Designing a minibinder against a DUF2249 domain-containing protein

Target, a DUF2249 domain-containing protein from Pseudomonadota: MDADIVIDARGLEPPEPMVRTMAALEQLGDAQKLLVLLPREPYPLYRALEINGFSWQTECRPDGTVEVLIRHQPQ

Starting binder, 88 residues: PSPKDIMKLQIYFFLLLEMRAEAKELKKEIKKAKDEKAAELKEELKEQIENSIQAVRLIGATAKEIGMKVEDVKKLLGELLEKVKAAQ

Structure prediction before any mutation:
């Protein structure tokens, strides 16, 4: 996936993946995309994204990596 | 508090709820498991409990940083909890 900011959170212990994702989302510009790599689907993140005006796409790699591409919802 | 500050509290709270749900499932699996498998599951449970404690500390630290009153934090998290229950 094409992204302006990439976070590889695989191998990090909770809650560090969410802490880093939040920090990146604070910096994310209206036209930018954030890609987060995770070892499993981050349902807590999805709930927060939905509430706070973000959209996302999730794709799973054959090796089990979950790719979540995040962007601001269009105004 | 800014919208991004509120989002931090939401994410940490949703993370906490997921960790508590996983711990509950681990407790059920421990009751079914024998010997070495039970020991492995108890170690996983210990890790989930430790991670849950850290999530609670993050919620508290974030609320303090943004100057939210305890009552307002309780109201916010109560509303989020109802959303989680409705999704289940």
């Amino acid at each position: 996936m094409d992204a302006d900011i990439v976070i590889d959170a695989r191998g990090l212990e909770p809650p560090e993946p969410m802490v880093r994702t939040m920090a990146a989302l604070e910096q994310l510009g209206d036209a930018q995309k954030l890609l987060v790599l995770l070892p499993r689907e981050p349902y807590p993140l999805y709930r927060a994204l939905e509430i706070n005006g973000f959209s996302w796409q999730t794709e799973c790699r054959p090796d089990g990596t979950v790719e979540v591409l995040i962007r601001h919802q269009p105004q | 508090p800014s919208p991004k500050d509120i989002m931090k509290l939401q994410i940490y709270f949703f993370l906490l709820l997921e960790m508590r749900a996983e711990a509950k499932e681990l407790k059920k699996e421990i009751k079914k498991a024998k010997d070495e498998k039970a020991a492995e599951l108890k170690e996983e449970l210990k890790e989930q409990i430790e991670n849950s404690i850290q999530a609670v500390r993050l919620i508290g630290a974030t609320a303090k940083e943004i100057g939210m009153k305890v009552e307002d934090v309780k109201k916010l998290l109560g509303e989020l909890l109802e959303k989680v229950k409705a999704a289940q």

The site is a mostly helical patch of the target. Met18, Met22, Pro44 and Ala48 form a nonpolar surface, accompanied by polar Glu26 and Asn52 and a loop carrying Pro14 and Pro15. All structures and binding effects described here are computed, not measured.

1. Problem: Leu15, in the binder's first helix, rests on target Pro15. Is the L15M variant predicted to bind more strongly? Solution: Yes, it appears to. Met15 keeps that contact and adds target Met18 and Pro44, probably because its flexible, unbranched chain reaches farther. This becomes the best design so far.

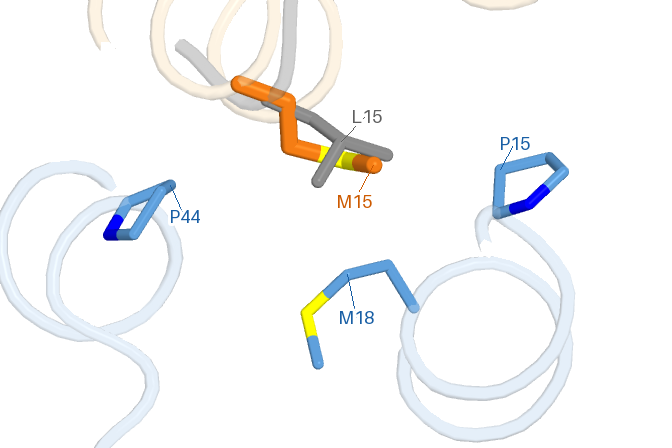
L15M beside target Pro15, Met18 and Pro44, with the old side chain gray, the new one orange and target residues blue. In every panel, a dashed line is a polar contact in that particular model; only those that persist from model to model count as bonds in the text.

2. Problem: Binder Ile11, in the first helix, sits against target Met18, Met22 and Ala48. Does I11E compromise predicted recognition of the target? Solution: Yes, severely, and no reliable bound arrangement emerges. Burying a charge among nonpolar groups is the likely cost. Ile11 stays.

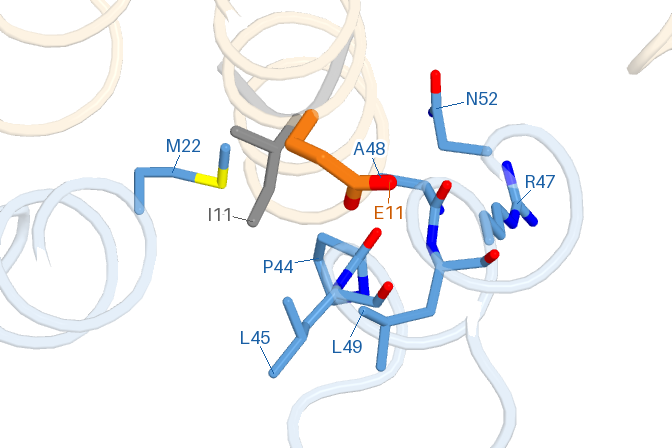
I11E overlaid on the earlier pose, near target Met22, Pro44 and Ala48.

3. Problem: Binder Glu18, in the first helix, lies against target Pro44. Is E18R predicted to be beneficial, detrimental or neutral? Solution: Strongly detrimental, with the binder's placement left uncertain. Reversing the charge may bring repulsion from nearby target Arg40. Glu18 is retained.

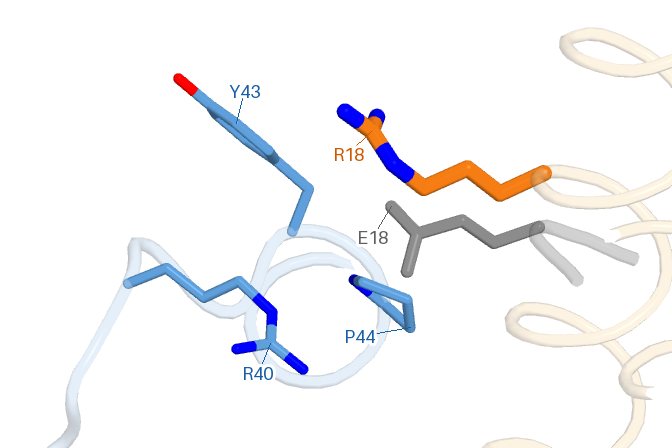
E18R with target Arg40, Tyr43 and Pro44.

4. Problem: Binder Ile11 touches target Met18, Met22 and Ala48, while binder Met15 touches target Pro15, Met18 and Pro44. Is I11E/M15E predicted to bind more strongly? Solution: No, it appears far weaker, yields no convincing complex and is dropped. Two carboxylates probably suit this oily surface poorly, but I11E alone is already damaging, so the effect of M15E is unclear.

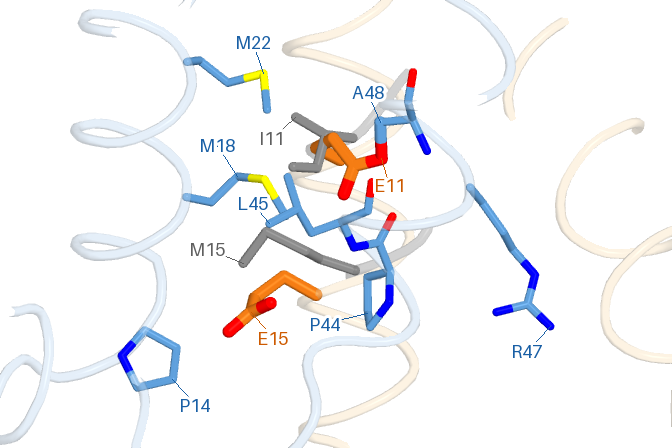
I11E/M15E with target Met18, Met22, Pro44 and Ala48.

5. Problem: In the binder's first helix, Met7 contacts target Met22, Ala48, Leu49, Asn52 and Phe54, and binder Phe14 covers target Pro44, Arg47, Ala48 and Ile51. Does M7E/F14A compromise modelled recognition? Solution: Yes, greatly, and the binder has no dependable placement. One mutation adds charge at a mostly nonpolar patch and the other removes a broad ring. Either or both could be responsible, and neither is kept.

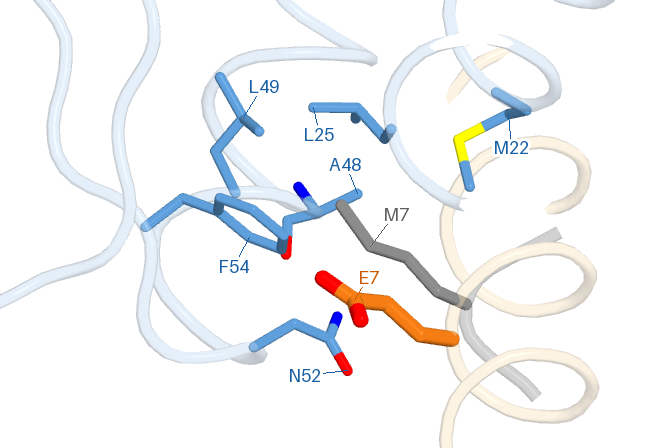
M7E overlaid on the earlier pose, near target Met22, Leu49 and Phe54.

6. Problem: Binder Glu18 contacts target Pro44. Which label fits the prediction for E18I: beneficial, detrimental or neutral? Solution: Detrimental by a wide margin, with no trustworthy complex. The proline contact does not explain this. Since both arginine and isoleucine fare badly, the negative charge may be useful near target Arg40 and Arg47. Glu18 stays.

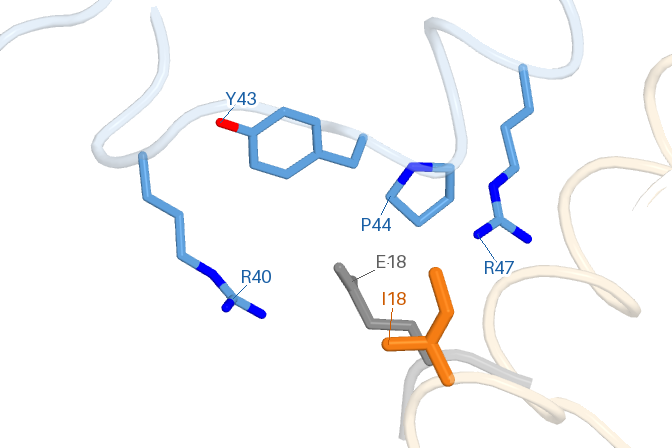
E18I overlaid on the earlier pose, near target Arg40, Pro44 and Arg47.

7. Problem: Binder Tyr12, in the first helix, leans on target Val19. Is the Y12M variant predicted to bind more strongly? Solution: No, it appears to bind much more weakly, and its position on the target is unresolved. A flexible chain may be a poor substitute for the flat, rigid face of a ring. Tyr12 is kept.

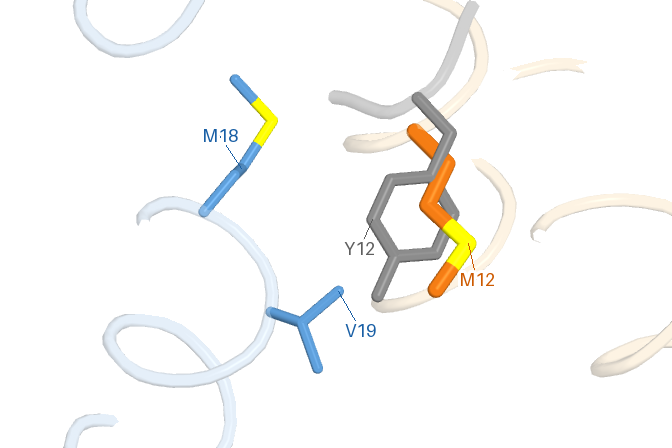
Y12M with target Met18 and Val19.

8. Problem: Binder Gln10, in the first helix, forms a hydrogen bond with target Asn52. Does Q10K compromise predicted recognition? Solution: Yes, heavily, leaving no well-defined binding mode. Glutamine can both donate and accept hydrogen bonds, whereas lysine only donates and adds a charge, which may spoil the pairing. Gln10 remains.

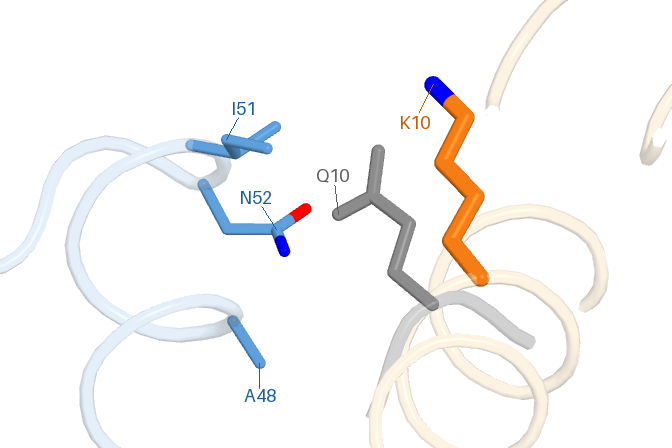
Q10K with target Ala48, Ile51 and Asn52.

9. Problem: Binder Phe14 spans target Pro44, Arg47, Ala48 and Ile51. Is F14K expected to be beneficial, detrimental or neutral? Solution: Highly detrimental, and the complex cannot be modelled with confidence. Lysine probably gives up the ring's broad packing while bringing a positive charge toward target Arg47. Phe14 stays.

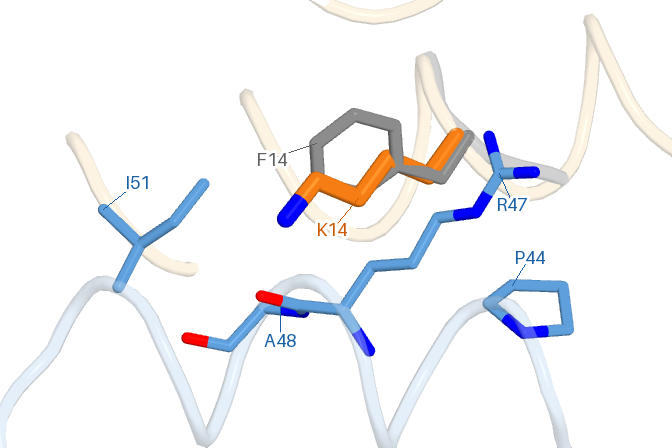
F14K overlaid on the earlier pose, near target Pro44, Arg47, Ala48 and Ile51.

10. Problem: Binder Ile11 nestles among target Met18, Met22 and Ala48. Is the I11W variant predicted to bind more strongly? Solution: No, it appears far weaker, with no credible docked structure. Tryptophan is largely nonpolar, but its double ring is probably too big for this space. The mutation is discarded.

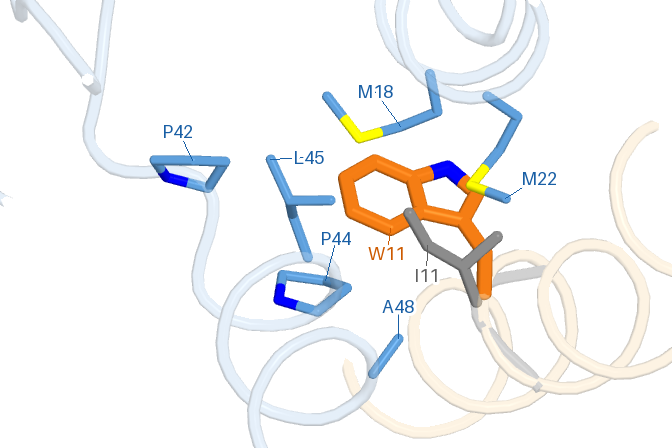
I11W overlaid on the earlier pose, near target Met18, Met22 and Ala48.

11. Problem: Leu58, in the binder's second helix, rests against target Pro15. Does L58K compromise computed recognition? Solution: Yes, though less than the earlier losses do. Lys58 only grazes that proline, while binder Tyr12 comes into contact with it. Leucine seems the better nonpolar cover for the ring, and it is retained.

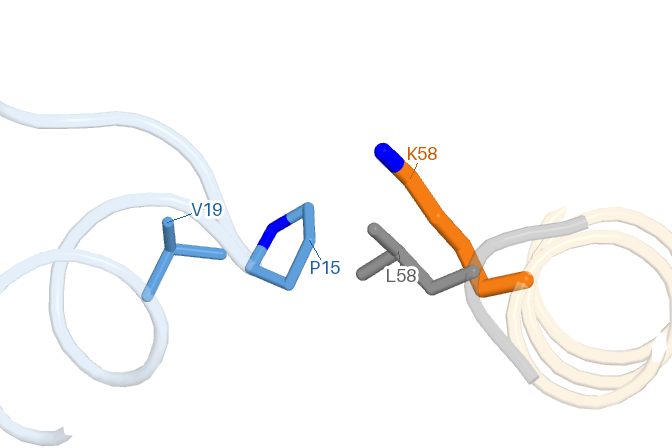
L58K with target Pro15 and Val19.

12. Problem: Binder Ile11 meets target Met18, Met22 and Ala48. Which label fits the prediction for I11V: beneficial, detrimental or neutral? Solution: Strongly beneficial. Val11 keeps the same partners, and binder Tyr12 gains contact with target Met18 and Met22. Removing one carbon may let the helix settle more comfortably while keeping the position nonpolar. I11V joins L15M in the best design so far.

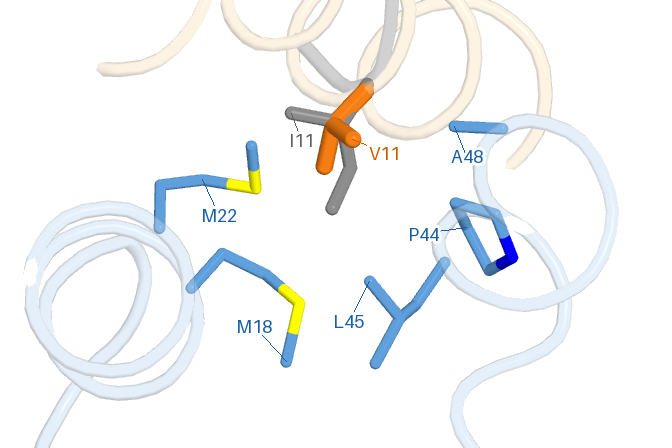
I11V with target Met18, Met22 and Ala48.

13. Problem: Binder Met19, in the first helix, just brushes target Pro14, and binder Gln54, in the second, lightly touches target Pro15. Is M19Y/Q54K predicted to bind more strongly? Solution: Yes, it appears to. Tyr19 still hardly reaches Pro14, whereas Lys54 donates a hydrogen bond to that residue's backbone and lies against Pro15. These contacts offer a plausible reason, but neither mutation is tested alone. Both enter the best design so far.

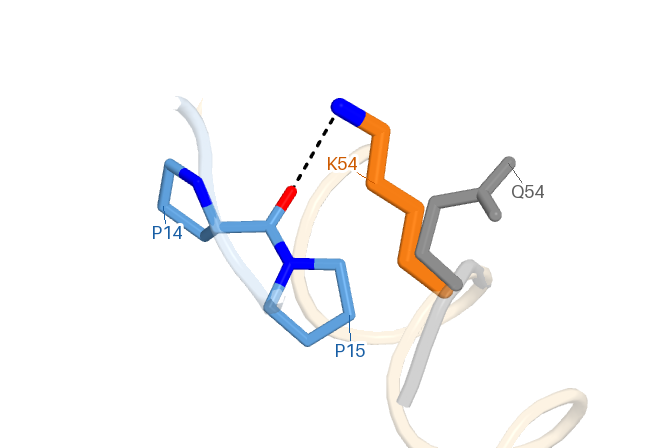
Q54K with target Pro14 and Pro15.

14. Problem: Binder Met15 touches target Pro15, Met18 and Pro44, and binder Lys54 hydrogen-bonds to the target's Pro14 backbone and contacts Pro15. Does M15I/K54T compromise predicted recognition? Solution: Yes, substantially. Ile15 loses Pro15, and Thr54 keeps Pro15 but lacks the hydrogen bond. Binder Tyr12 also trades target Met18 and Met22 for Val19. Both new side chains may be too short, though their effects cannot be separated. Neither is kept.

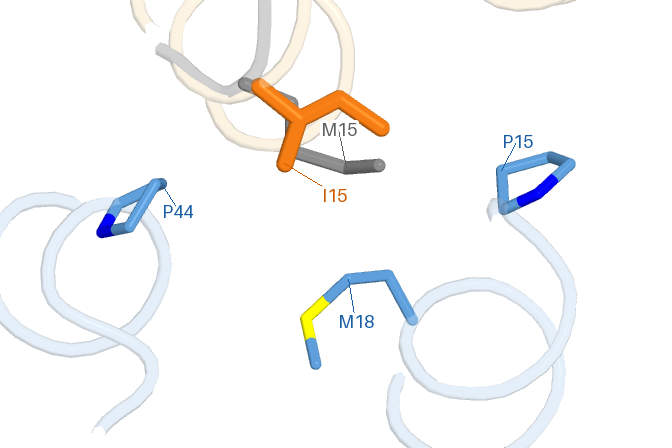
M15I with target Pro15, Met18 and Pro44.

15. Problem: Binder Val11 fits against target Met18, Met22 and Ala48. Is V11F predicted to be beneficial, detrimental or neutral? Solution: Very detrimental. Phe11 adds target Leu25 and Leu45, and binder Gln10 picks up target Ile51, but binder Met7 loses target Ala48 and Leu49. Binder Asp5 also leaves the like-charged target Glu26. Despite that relief and the added contacts, the bulky ring probably disturbs the fit of the helix. Val11 stays.

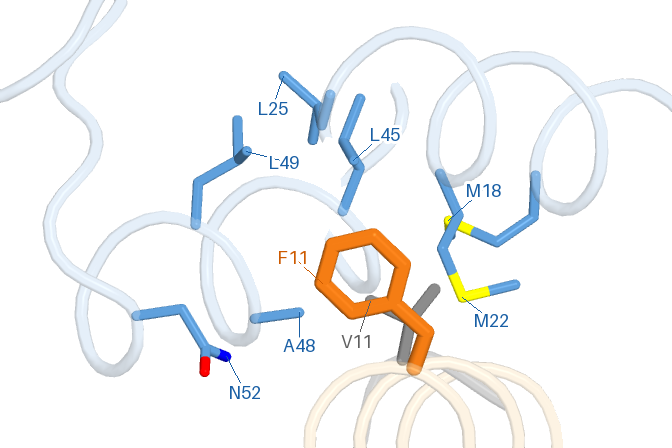
V11F with target Met18, Met22, Leu25, Leu45 and Ala48.

16. Problem: Binder Lys8, in the first helix, lies along target Met22 and forms a salt bridge with target Glu26. Is the K8Y variant predicted to bind more strongly? Solution: No, it appears much weaker. Tyr8 keeps Met22 but offers Glu26 only a hydrogen bond. Binder Asp5 moves away from Glu26, and binder Tyr12 shifts from target Met18 and Met22 to Val19. The lost charge pair and rearranged packing are likely causes. Lys8 remains.

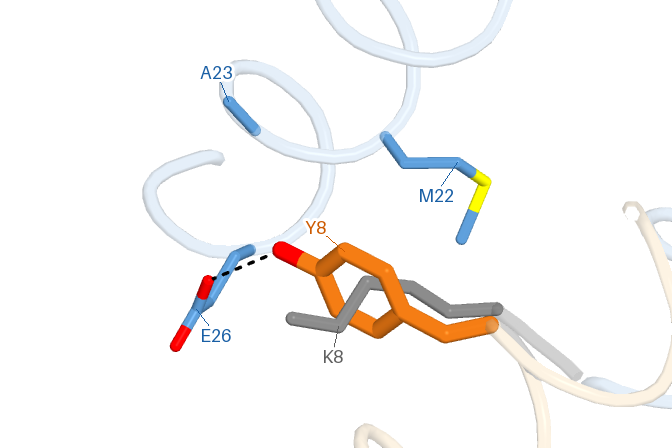
K8Y with target Met22, Ala23 and Glu26.

The best design overall comes from step 13 and carries I11V/L15M/M19Y/Q54K. It is predicted to bind far better than the starting design, with a confidently modelled interface.

Final binder: PSPKDIMKLQVYFFMLLEYRAEAKELKKEIKKAKDEKAAELKEELKEQIENSIKAVRLIGATAKEIGMKVEDVKKLLGELLEKVKAAQ

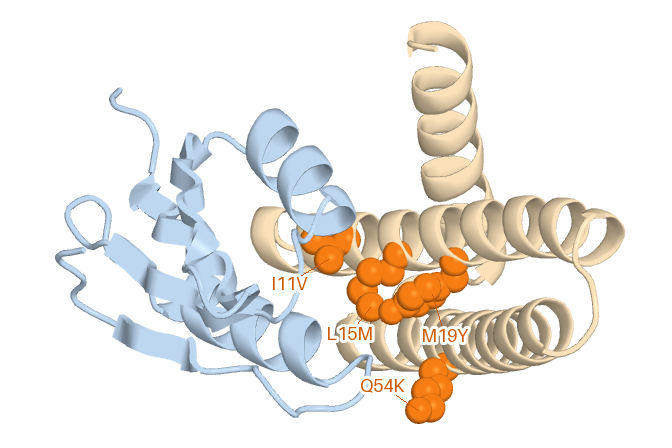
The final complex, with the target pale blue, the binder pale orange and the I11V/L15M/M19Y/Q54K side chains as orange spheres.

The predictions favor a binder whose first helix presents a closely fitted nonpolar face. Position 11 does best with a small hydrophobic side chain against target Met18, Met22 and Ala48: valine outranks isoleucine, while glutamate and large rings fare badly. Around it, the favored binder has aromatic rings at 12 and 14 and a flexible methionine at 15. Binder Met7 also packs widely, although it is never changed alone.

Among polar residues, the predictions favor binder Lys8 paired with target Glu26, binder Gln10 with target Asn52, and glutamate at binder position 18. On the binder's second helix, Leu58 covers target Pro15 and Val19, and Lys54, favored together with Tyr19, reaches the backbone of target Pro14. The changes to avoid are charge on the nonpolar face, loss of those polar partners, and extra bulk at position 11, even when it adds contacts.